Our target is the toxin HicA, with this sequence: MNDEKLPILRPLELINALERIGFENTRKSKGSHFRYCHPDGRKTTVPVHKGKTIGRGLLRKILKDVNISVSELKKHL

The starting minibinder had this sequence: MSAREELKKVMEEMIRNLERGNTKYVSEWIDFLEDFADNNADDKKLYDLADDLIDAFQDFMGGYISIKEVAEKVRKVYEKNLQ

Computed backbone of the complex, before any changes:
Amino acid sequence: MNDEKLPILRPLELINALERIGFENTRKSKGSHFRYCHPDGRKTTVPVHKGKTIGRGLLRKILKDVNISVSELKKHL
Amino acid sequence: MSAREELKKVMEEMIRNLERGNTKYVSEWIDFLEDFADNNADDKKLYDLADDLIDAFQDFMGGYISIKEVAEKVRKVYEKNLQ
């Protein structure tokens, strides 16, 4: 029931989904990561590594940070 | 306690755990570092240190580097800038 399969995502796909949910980029680090914040106070950081998908452990952390289920994320992909 | 001293103490905890193979708290350390960077945006040196550490921990969580590699990066930052 709660054991949904994580999608394999490139960073731009995750970023687009977060933006459709209402997250905005508020800060760019000098590294390879971008800060995303929602008006309701939710926030996370998304890494953008050239040519790489987001690792499963990191995707789980991001979804936990933003309190978004895999099912909800998929609606915005 | 100053922001620099706070970061130093937390990094000592990071080093102790990572060198023993304990990665249980990496997500919490990222959360701390993100808040630290936000709270210290006016101090470029401290901001850049936190930013570099966030990159390293995210690389570890993403599977791009090993625990040995992230431990080495964290220790290098600590020794170069805080010790």
């Amino acid at each position: 029931m709660n054991d949904e399969k994580l999608p394999i995502l490139r960073p731009l796909e995750l970023i687009n989904a977060l933006e459709r949910i209402g997250f905005e980029n508020t800060r760019k680090s000098k590294g390879s990561h971008f800060r995303y914040c929602h008006p309701d106070g939710r926030k996370t950081t998304v890494p953008v590594h050239k040519g790489k998908t987001i690792g499963r452990g990191l995707l789980r952390k991001i979804l936990k940070d933003v309190n978004i289920s895999v099912s909800e994320l998929k609606k915005h992909l | 306690m100053s922001a620099r001293e706070e970061l130093k103490k937390v990094m000592e905890e990071m080093i102790r755990n990572l060198e023993r193979g304990n990665t249980k708290y990496v997500s919490e350390w990222i959360d701390f570092l993100e808040d630290f960077a936000d709270n210290n945006a006016d101090d470029k040196k401290l901001y850049d240190l936190a930013d570099d550490l966030i990159d390293a921990f995210q690389d570890f969580m993403g599977g791009y580097i090993s625990i040995k590699e992230v431990a080495e990066k964290v220790r290098k930052v600590y020794e170069k800038n805080l010790q």

Every structure and binding outcome here was predicted by computer, and none was measured.

## Trial 1: Position 61

We begin in the binder's third helix, where mutating methionine 61 to tryptophan gave a variant predicted to bind more weakly than the starting design. Methionine had rested against the target's Leu58 and Lys61. With tryptophan, no reliable bound structure emerged, so we can only infer that a broad, rigid ring fitted there less well than a flexible chain. The starting sequence remained the working design.

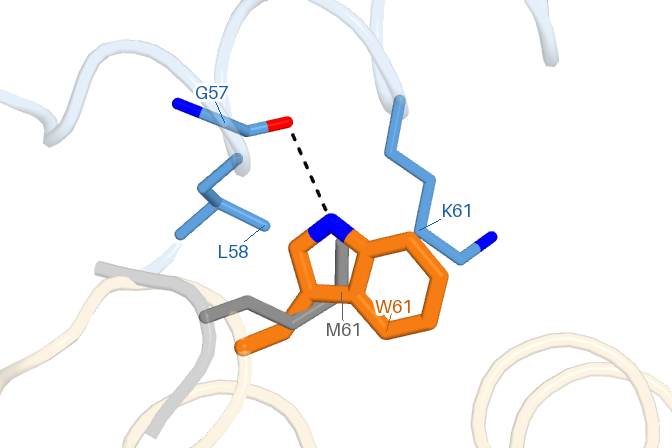
Methionine 61 to tryptophan, with the old side chain gray, the new one orange, and the target's Gly57, Leu58 and Lys61 blue. Here and below, any dashes link polar atoms that lie close in one sampled model; some don't hold up in repeat predictions, and the text doesn't count them.

## Trial 2: Positions 58 and 59

In the same helix, glutamine 58 to aspartate came with aspartate 59 to lysine. Predicted binding weakened, and both were dropped. Glutamine had hydrogen-bonded to the backbone of the target's Thr45 and touched its Pro47 and Leu58, while aspartate had bonded to its His49. The new arrangement was uncertain, but placing a charge beside nonpolar groups or reversing one beside histidine could each have been costly.

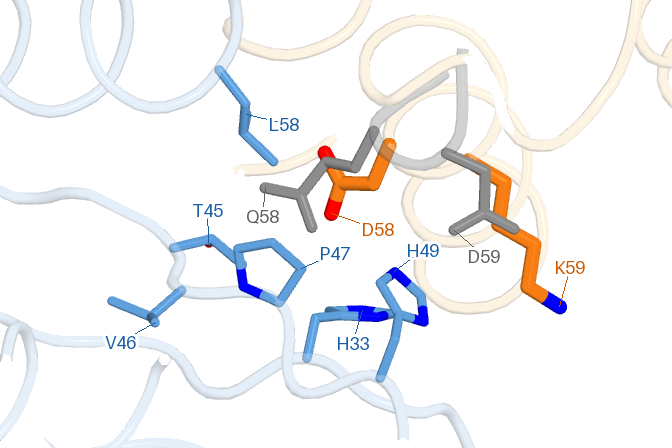
Glutamine 58 to aspartate and aspartate 59 to lysine, near the target's Thr45, Pro47, His49 and Leu58.

## Trial 3: Positions 41 and 51

Next came alanine 41 to glutamine, in a binder loop, and aspartate 51 to alanine, in the third helix. Predicted binding was about the same, so neither was kept. Alanine gave up aspartate's hydrogen bonds to the target's His33 and Lys30 backbone, while the new glutamine bonded to its Arg27. Perhaps gain and loss balanced, or perhaps neither mattered much.

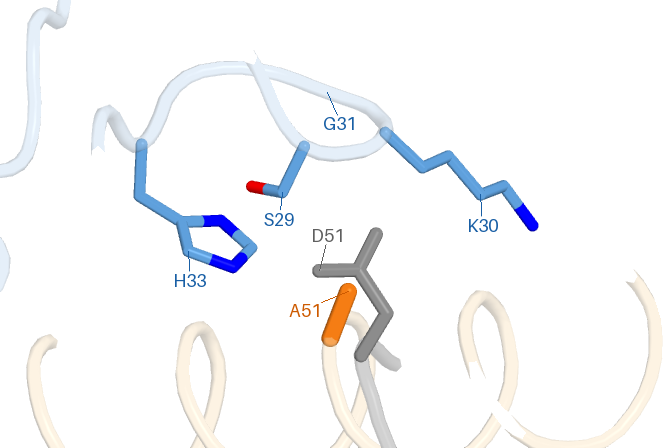
Aspartate 51 to alanine, beside the target's Ser29, Lys30 and His33.

## Trial 4: Position 55

One helical turn along, aspartate 55 to asparagine left predicted binding essentially unchanged and was not retained. Like the acid, the neutral amide lay against the target's His33 and hydrogen-bonded to it, suggesting that this contact did not need a negative charge.

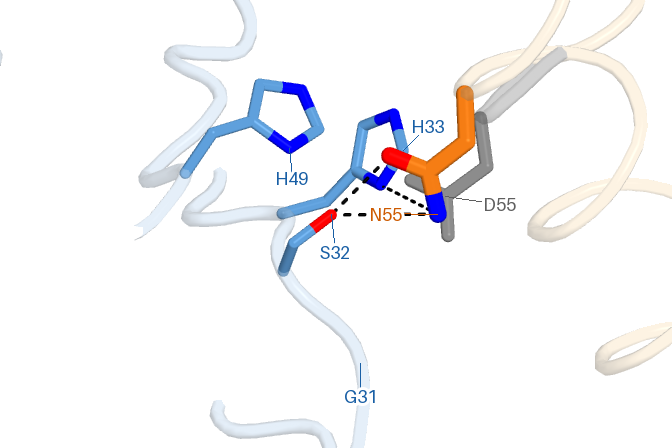
Aspartate 55 to asparagine, with the target's His33 and His49.

## Trial 5: Positions 47 and 55

With tyrosine 47 to histidine and aspartate 55 to serine, both in the third helix, the binder was predicted to bind about as tightly as before. Histidine preserved tyrosine's packing and hydrogen bond with the target's Arg27, whereas the short serine hardly reached its His33. That contact seemed dispensable, although a new salt bridge between binder Asp38 and target Lys43 may have compensated. The working design stood.

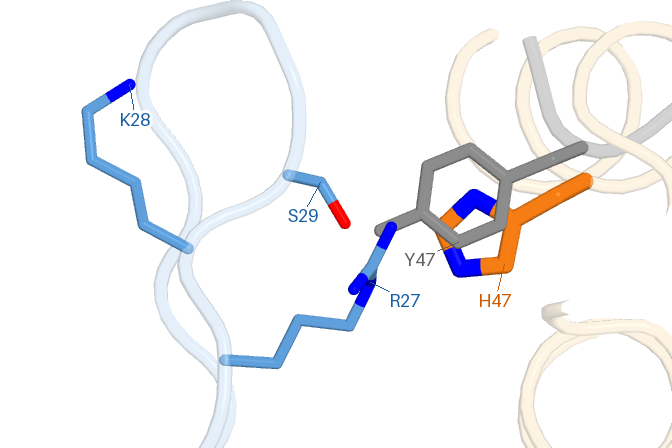
Tyrosine 47 to histidine, next to the target's Arg27, Lys28 and Ser29.

## Trial 6: Position 55

What about aspartate 55 to glutamate? It made no appreciable difference to predicted binding and was set aside. The longer acid still touched the target's His33, but without the hydrogen bond. Taken with asparagine and serine, this suggested a position tolerant of various polar side chains.

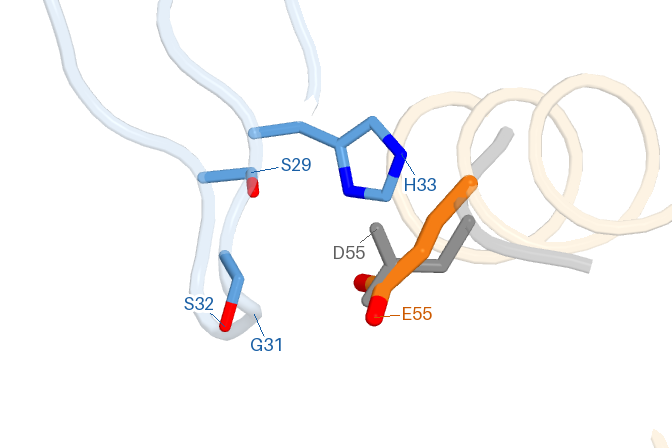
Aspartate 55 to glutamate, near the target's Ser29, Ser32 and His33.

## Trial 7: Positions 54 and 59

Isoleucine 54 to glutamate and aspartate 59 to phenylalanine, again in the third helix, gave a binder predicted to bind more weakly. Isoleucine had leaned on the target's His33, and aspartate had made a hydrogen bond to its His49 that a phenylalanine side chain could not supply. Without a trustworthy model of the complex, neither mutation could be singled out, and both were discarded.

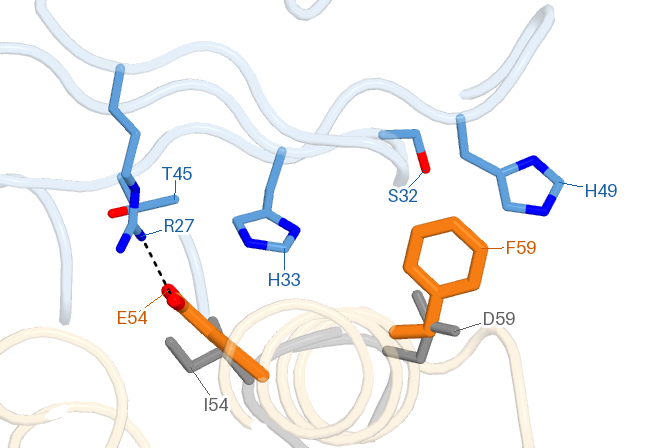
Isoleucine 54 to glutamate and aspartate 59 to phenylalanine, with the target's His33, Thr45 and His49.

## Trial 8: Positions 48 and 51

Earlier in that helix, aspartate 48 to glutamine was paired with aspartate 51 to proline. This variant was expected to bind more weakly and went no further. Both aspartates had contacted the target's Lys30, but their replacements could not be placed with confidence. Since alanine had been tolerated at position 51, one plausible cause was proline's tendency to disrupt a helix, though glutamine may have contributed.

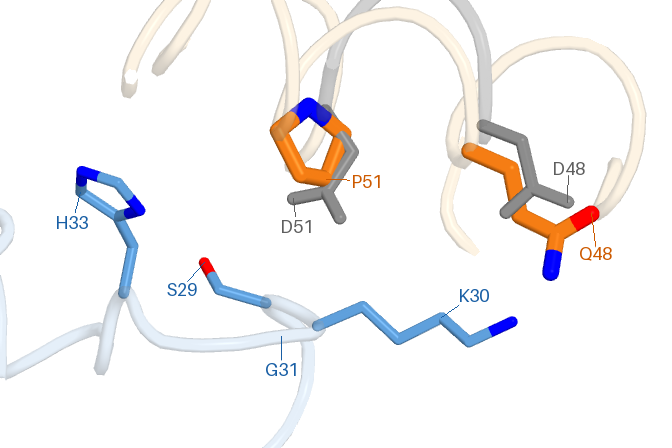
Aspartate 48 to glutamine and aspartate 51 to proline, facing the target's Ser29, Lys30 and His33.

## Trial 9: Position 62

Near the end of the third helix, glycine 62 to asparagine left predicted binding about level. Glycine had only grazed the target's Gly55 and Leu58, and asparagine added a hydrogen bond to that Gly55 backbone. An extra bond need not help, because a polar group must give up water to form it. The working design kept glycine.

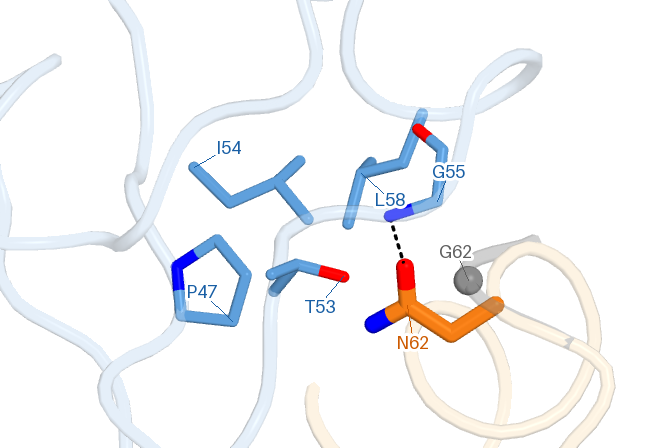
Glycine 62 to asparagine, beside the target's Gly55 and Leu58.

## Trial 10: Positions 34 and 54

Here glutamate 34 to glutamine, in the second helix, accompanied isoleucine 54 to asparagine, in the third. The result was predicted to bind more tightly and became the working design.

Glutamine kept the hydrogen bond to the target's Thr45 but lost the salt bridge to its Arg35. Asparagine made no lasting contact where isoleucine had touched the target's His33. Nearby, however, binder Gln58 settled against that histidine, binder Asp55 bonded to target Ser29, and binder Asp38 paired with target Lys43, while some contacts with the target's Lys30 disappeared. The benefit may have come from this rearrangement, and we cannot assign it to either mutation alone.

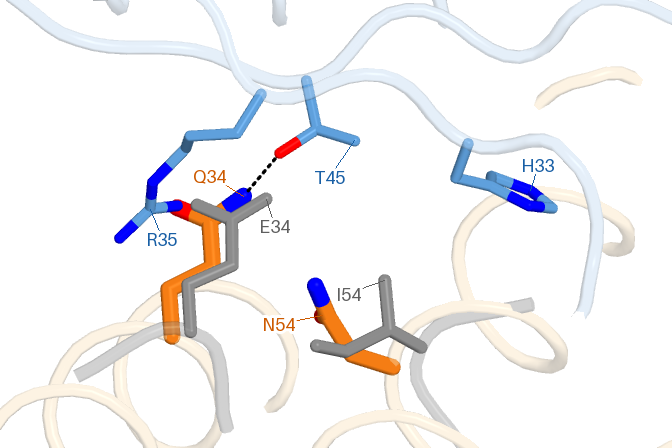
Glutamate 34 to glutamine and isoleucine 54 to asparagine, with the target's His33, Arg35 and Thr45.

## Trial 11: Positions 57 and 58

Phenylalanine 57 to lysine and glutamine 58 to aspartate, neighbors in the third helix, sharply weakened predicted binding and were rejected. Glutamine had nestled against the target's His33, Thr45 and Leu58. Phenylalanine had no regular partner on the target, so it may have supported the binder's own fold. No dependable complex emerged. Aspartate at position 58 had now featured in two setbacks, though never alone.

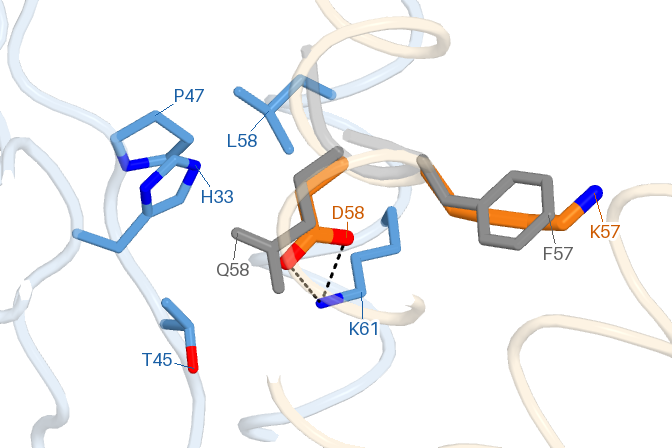
Phenylalanine 57 to lysine and glutamine 58 to aspartate, near the target's His33, Thr45 and Leu58.

## Trial 12: Positions 31 and 62

Aspartate 31 to serine, in the second helix, was combined with glycine 62 to asparagine. The binder was predicted to bind far more weakly, and neither was adopted. Serine reduced a salt bridge with the target's Lys61 to a hydrogen bond. Asparagine touched target Leu58 and again bonded to the target's Gly55 backbone, while binder Tyr64 lost its own bond there. Either mutation could have been responsible, since asparagine had been tolerated only in a different working design.

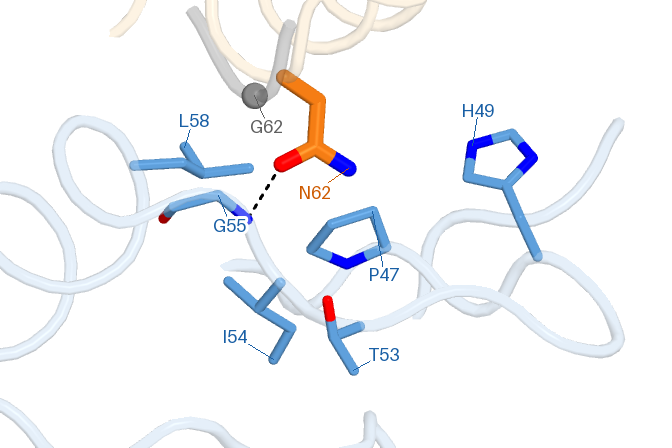
Glycine 62 to asparagine, among the target's Thr53, Gly55 and Leu58.

## Trial 13: Position 61

Mutating methionine 61 to tyrosine caused a large drop in predicted binding, so methionine stayed. It had fitted against the target's Gly57, Leu58 and Lys61, whereas the tyrosine variant had no convincing bound position. Together with tryptophan, this suggested that the target's helix left little room for a large aromatic ring.

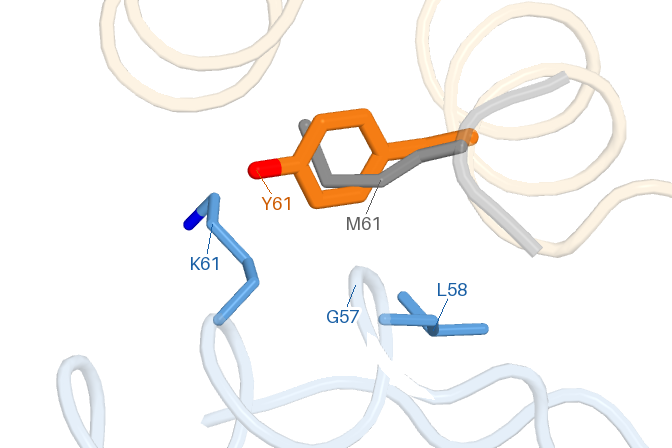
Methionine 61 to tyrosine, opposite the target's Gly57, Leu58 and Lys61.

## Trial 14: Positions 35 and 64

Then came aspartate 35 to glycine, in the second helix, and tyrosine 64 to glutamine, in a loop. The variant was computed to bind much more weakly and was abandoned. Aspartate had formed a salt bridge with the target's Lys43. Tyrosine had lain against the target's Pro47, His49 and Lys52 and bonded to its backbone at Thr53 and Gly55. The new complex was uncertain, but losing the charge, loosening the helix with glycine or removing the ring might each have hurt.

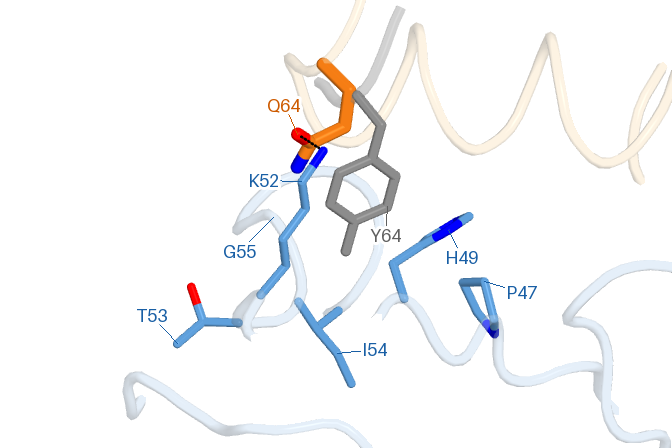
Tyrosine 64 to glutamine, with the target's Pro47, His49, Lys52, Thr53 and Gly55.

## Trial 15: Position 61

With methionine 61 to leucine, the binder was predicted to bind more tightly, and leucine joined the working design. It kept the packing against the target's Leu58 and Lys61, and its backbone now hydrogen-bonded to the backbone of that Leu58. Elsewhere, binder Asp51 and Asp55 replaced Asp38 as salt-bridge partners of target Arg35. A compact, nonpolar side chain may have let the helices sit closely in a way the aromatic rings did not.

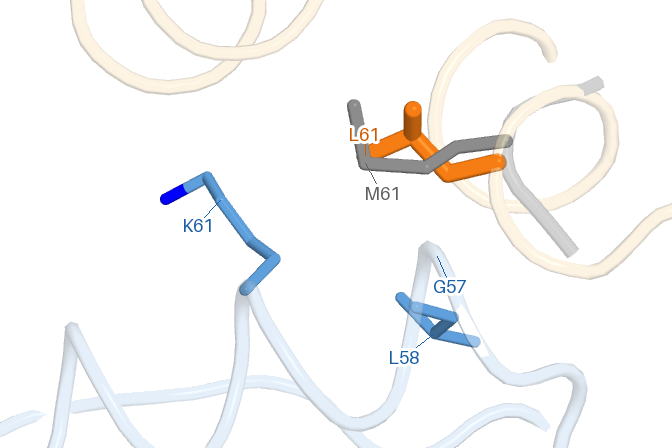
Methionine 61 to leucine, against the target's Gly57, Leu58 and Lys61.

## Trial 16: Position 62

Glycine 62 to asparagine returned on its own, and this time the binder was predicted to bind far more weakly. Where glycine had scarcely met the target, asparagine pressed on its Gly55 and bonded to its backbone at Gly57 and Leu58. The binder shifted, and its Asp38 lost the salt bridge to target Lys43. The revised interface apparently had less room for a side chain that the starting design had tolerated. Glycine stayed.

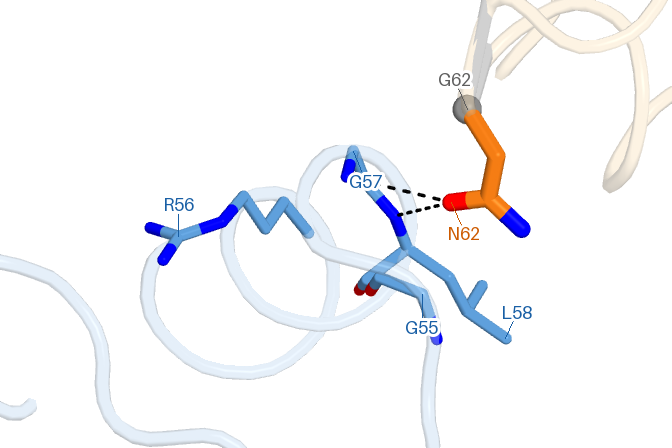
Glycine 62 to asparagine, with the old binder overlaid on the new pose, near the target's Gly55, Gly57 and Leu58.

## Trial 17: Positions 47 and 67

Tyrosine 47 to leucine, in the third helix, came with isoleucine 67 to alanine, in the fourth. The variant was predicted to bind much more tightly, and both mutations were kept. Leucine only brushed the target's Arg27, to which tyrosine had hydrogen-bonded, and position 67 had no persistent target contact before or after. Binder Gln34 regained its bond to target Thr45, and binder Asp38 took back target Arg35 from Asp51 and Asp55. These contacts did not readily explain so large a gain or reveal which mutation produced it.

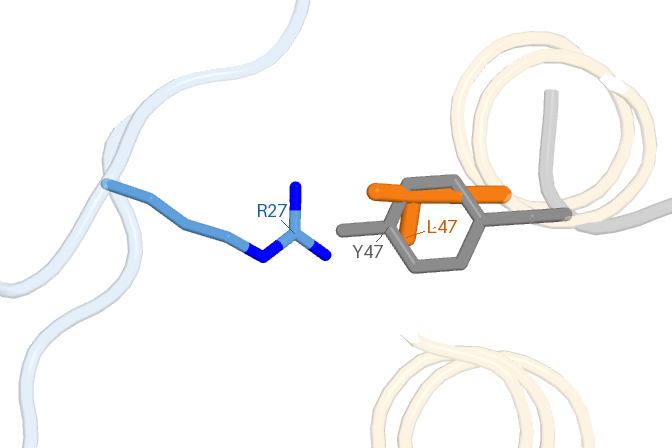
Tyrosine 47 to leucine, beside the target's Arg27.

## The design and its interface

That working design was the best overall, predicted to bind far more tightly than the start, with a confidently modelled interface. It carried Gln34, Leu47, Asn54, Leu61 and Ala67 in this sequence: MSAREELKKVMEEMIRNLERGNTKYVSEWIDFLQDFADNNADDKKLLDLADDLNDAFQDFLGGYISAKEVAEKVRKVYEKNLQ

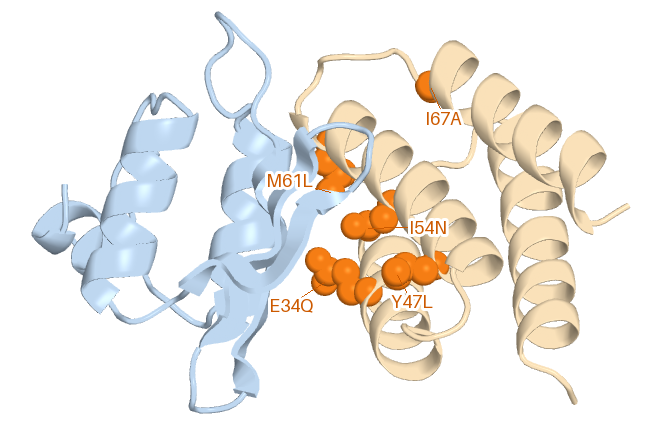
The whole final complex, with the target pale blue, the binder pale orange, and side chains that differ from the start as orange spheres.

So what does HicA want from a binder? The predictions favored acids facing its basic residues. In the final model, binder Asp31 met target Lys61, binder Asp35 and Asp38 covered target Lys43 and Arg35, and binder Asp48 and Asp51 met target Lys30 and Arg27. The binder's Gln34 and Gln58 supplied neutral hydrogen bonds to target Thr45, while its Asp59 and the more tolerant polar position 55 engaged the target's histidines.

For packing, the predictions favored leucine at binder position 61, with glycine beside it at 62 and tyrosine retained at 64. Gln34 with Asn54, and Leu47 with Ala67, were supported only as pairs. The clearest things to avoid were large aromatic rings at 61 and, in the revised interface, asparagine at 62. Paired mutations also cast doubt on proline at 51, aspartate at 58 and removing the acids at 31, 35 or 59.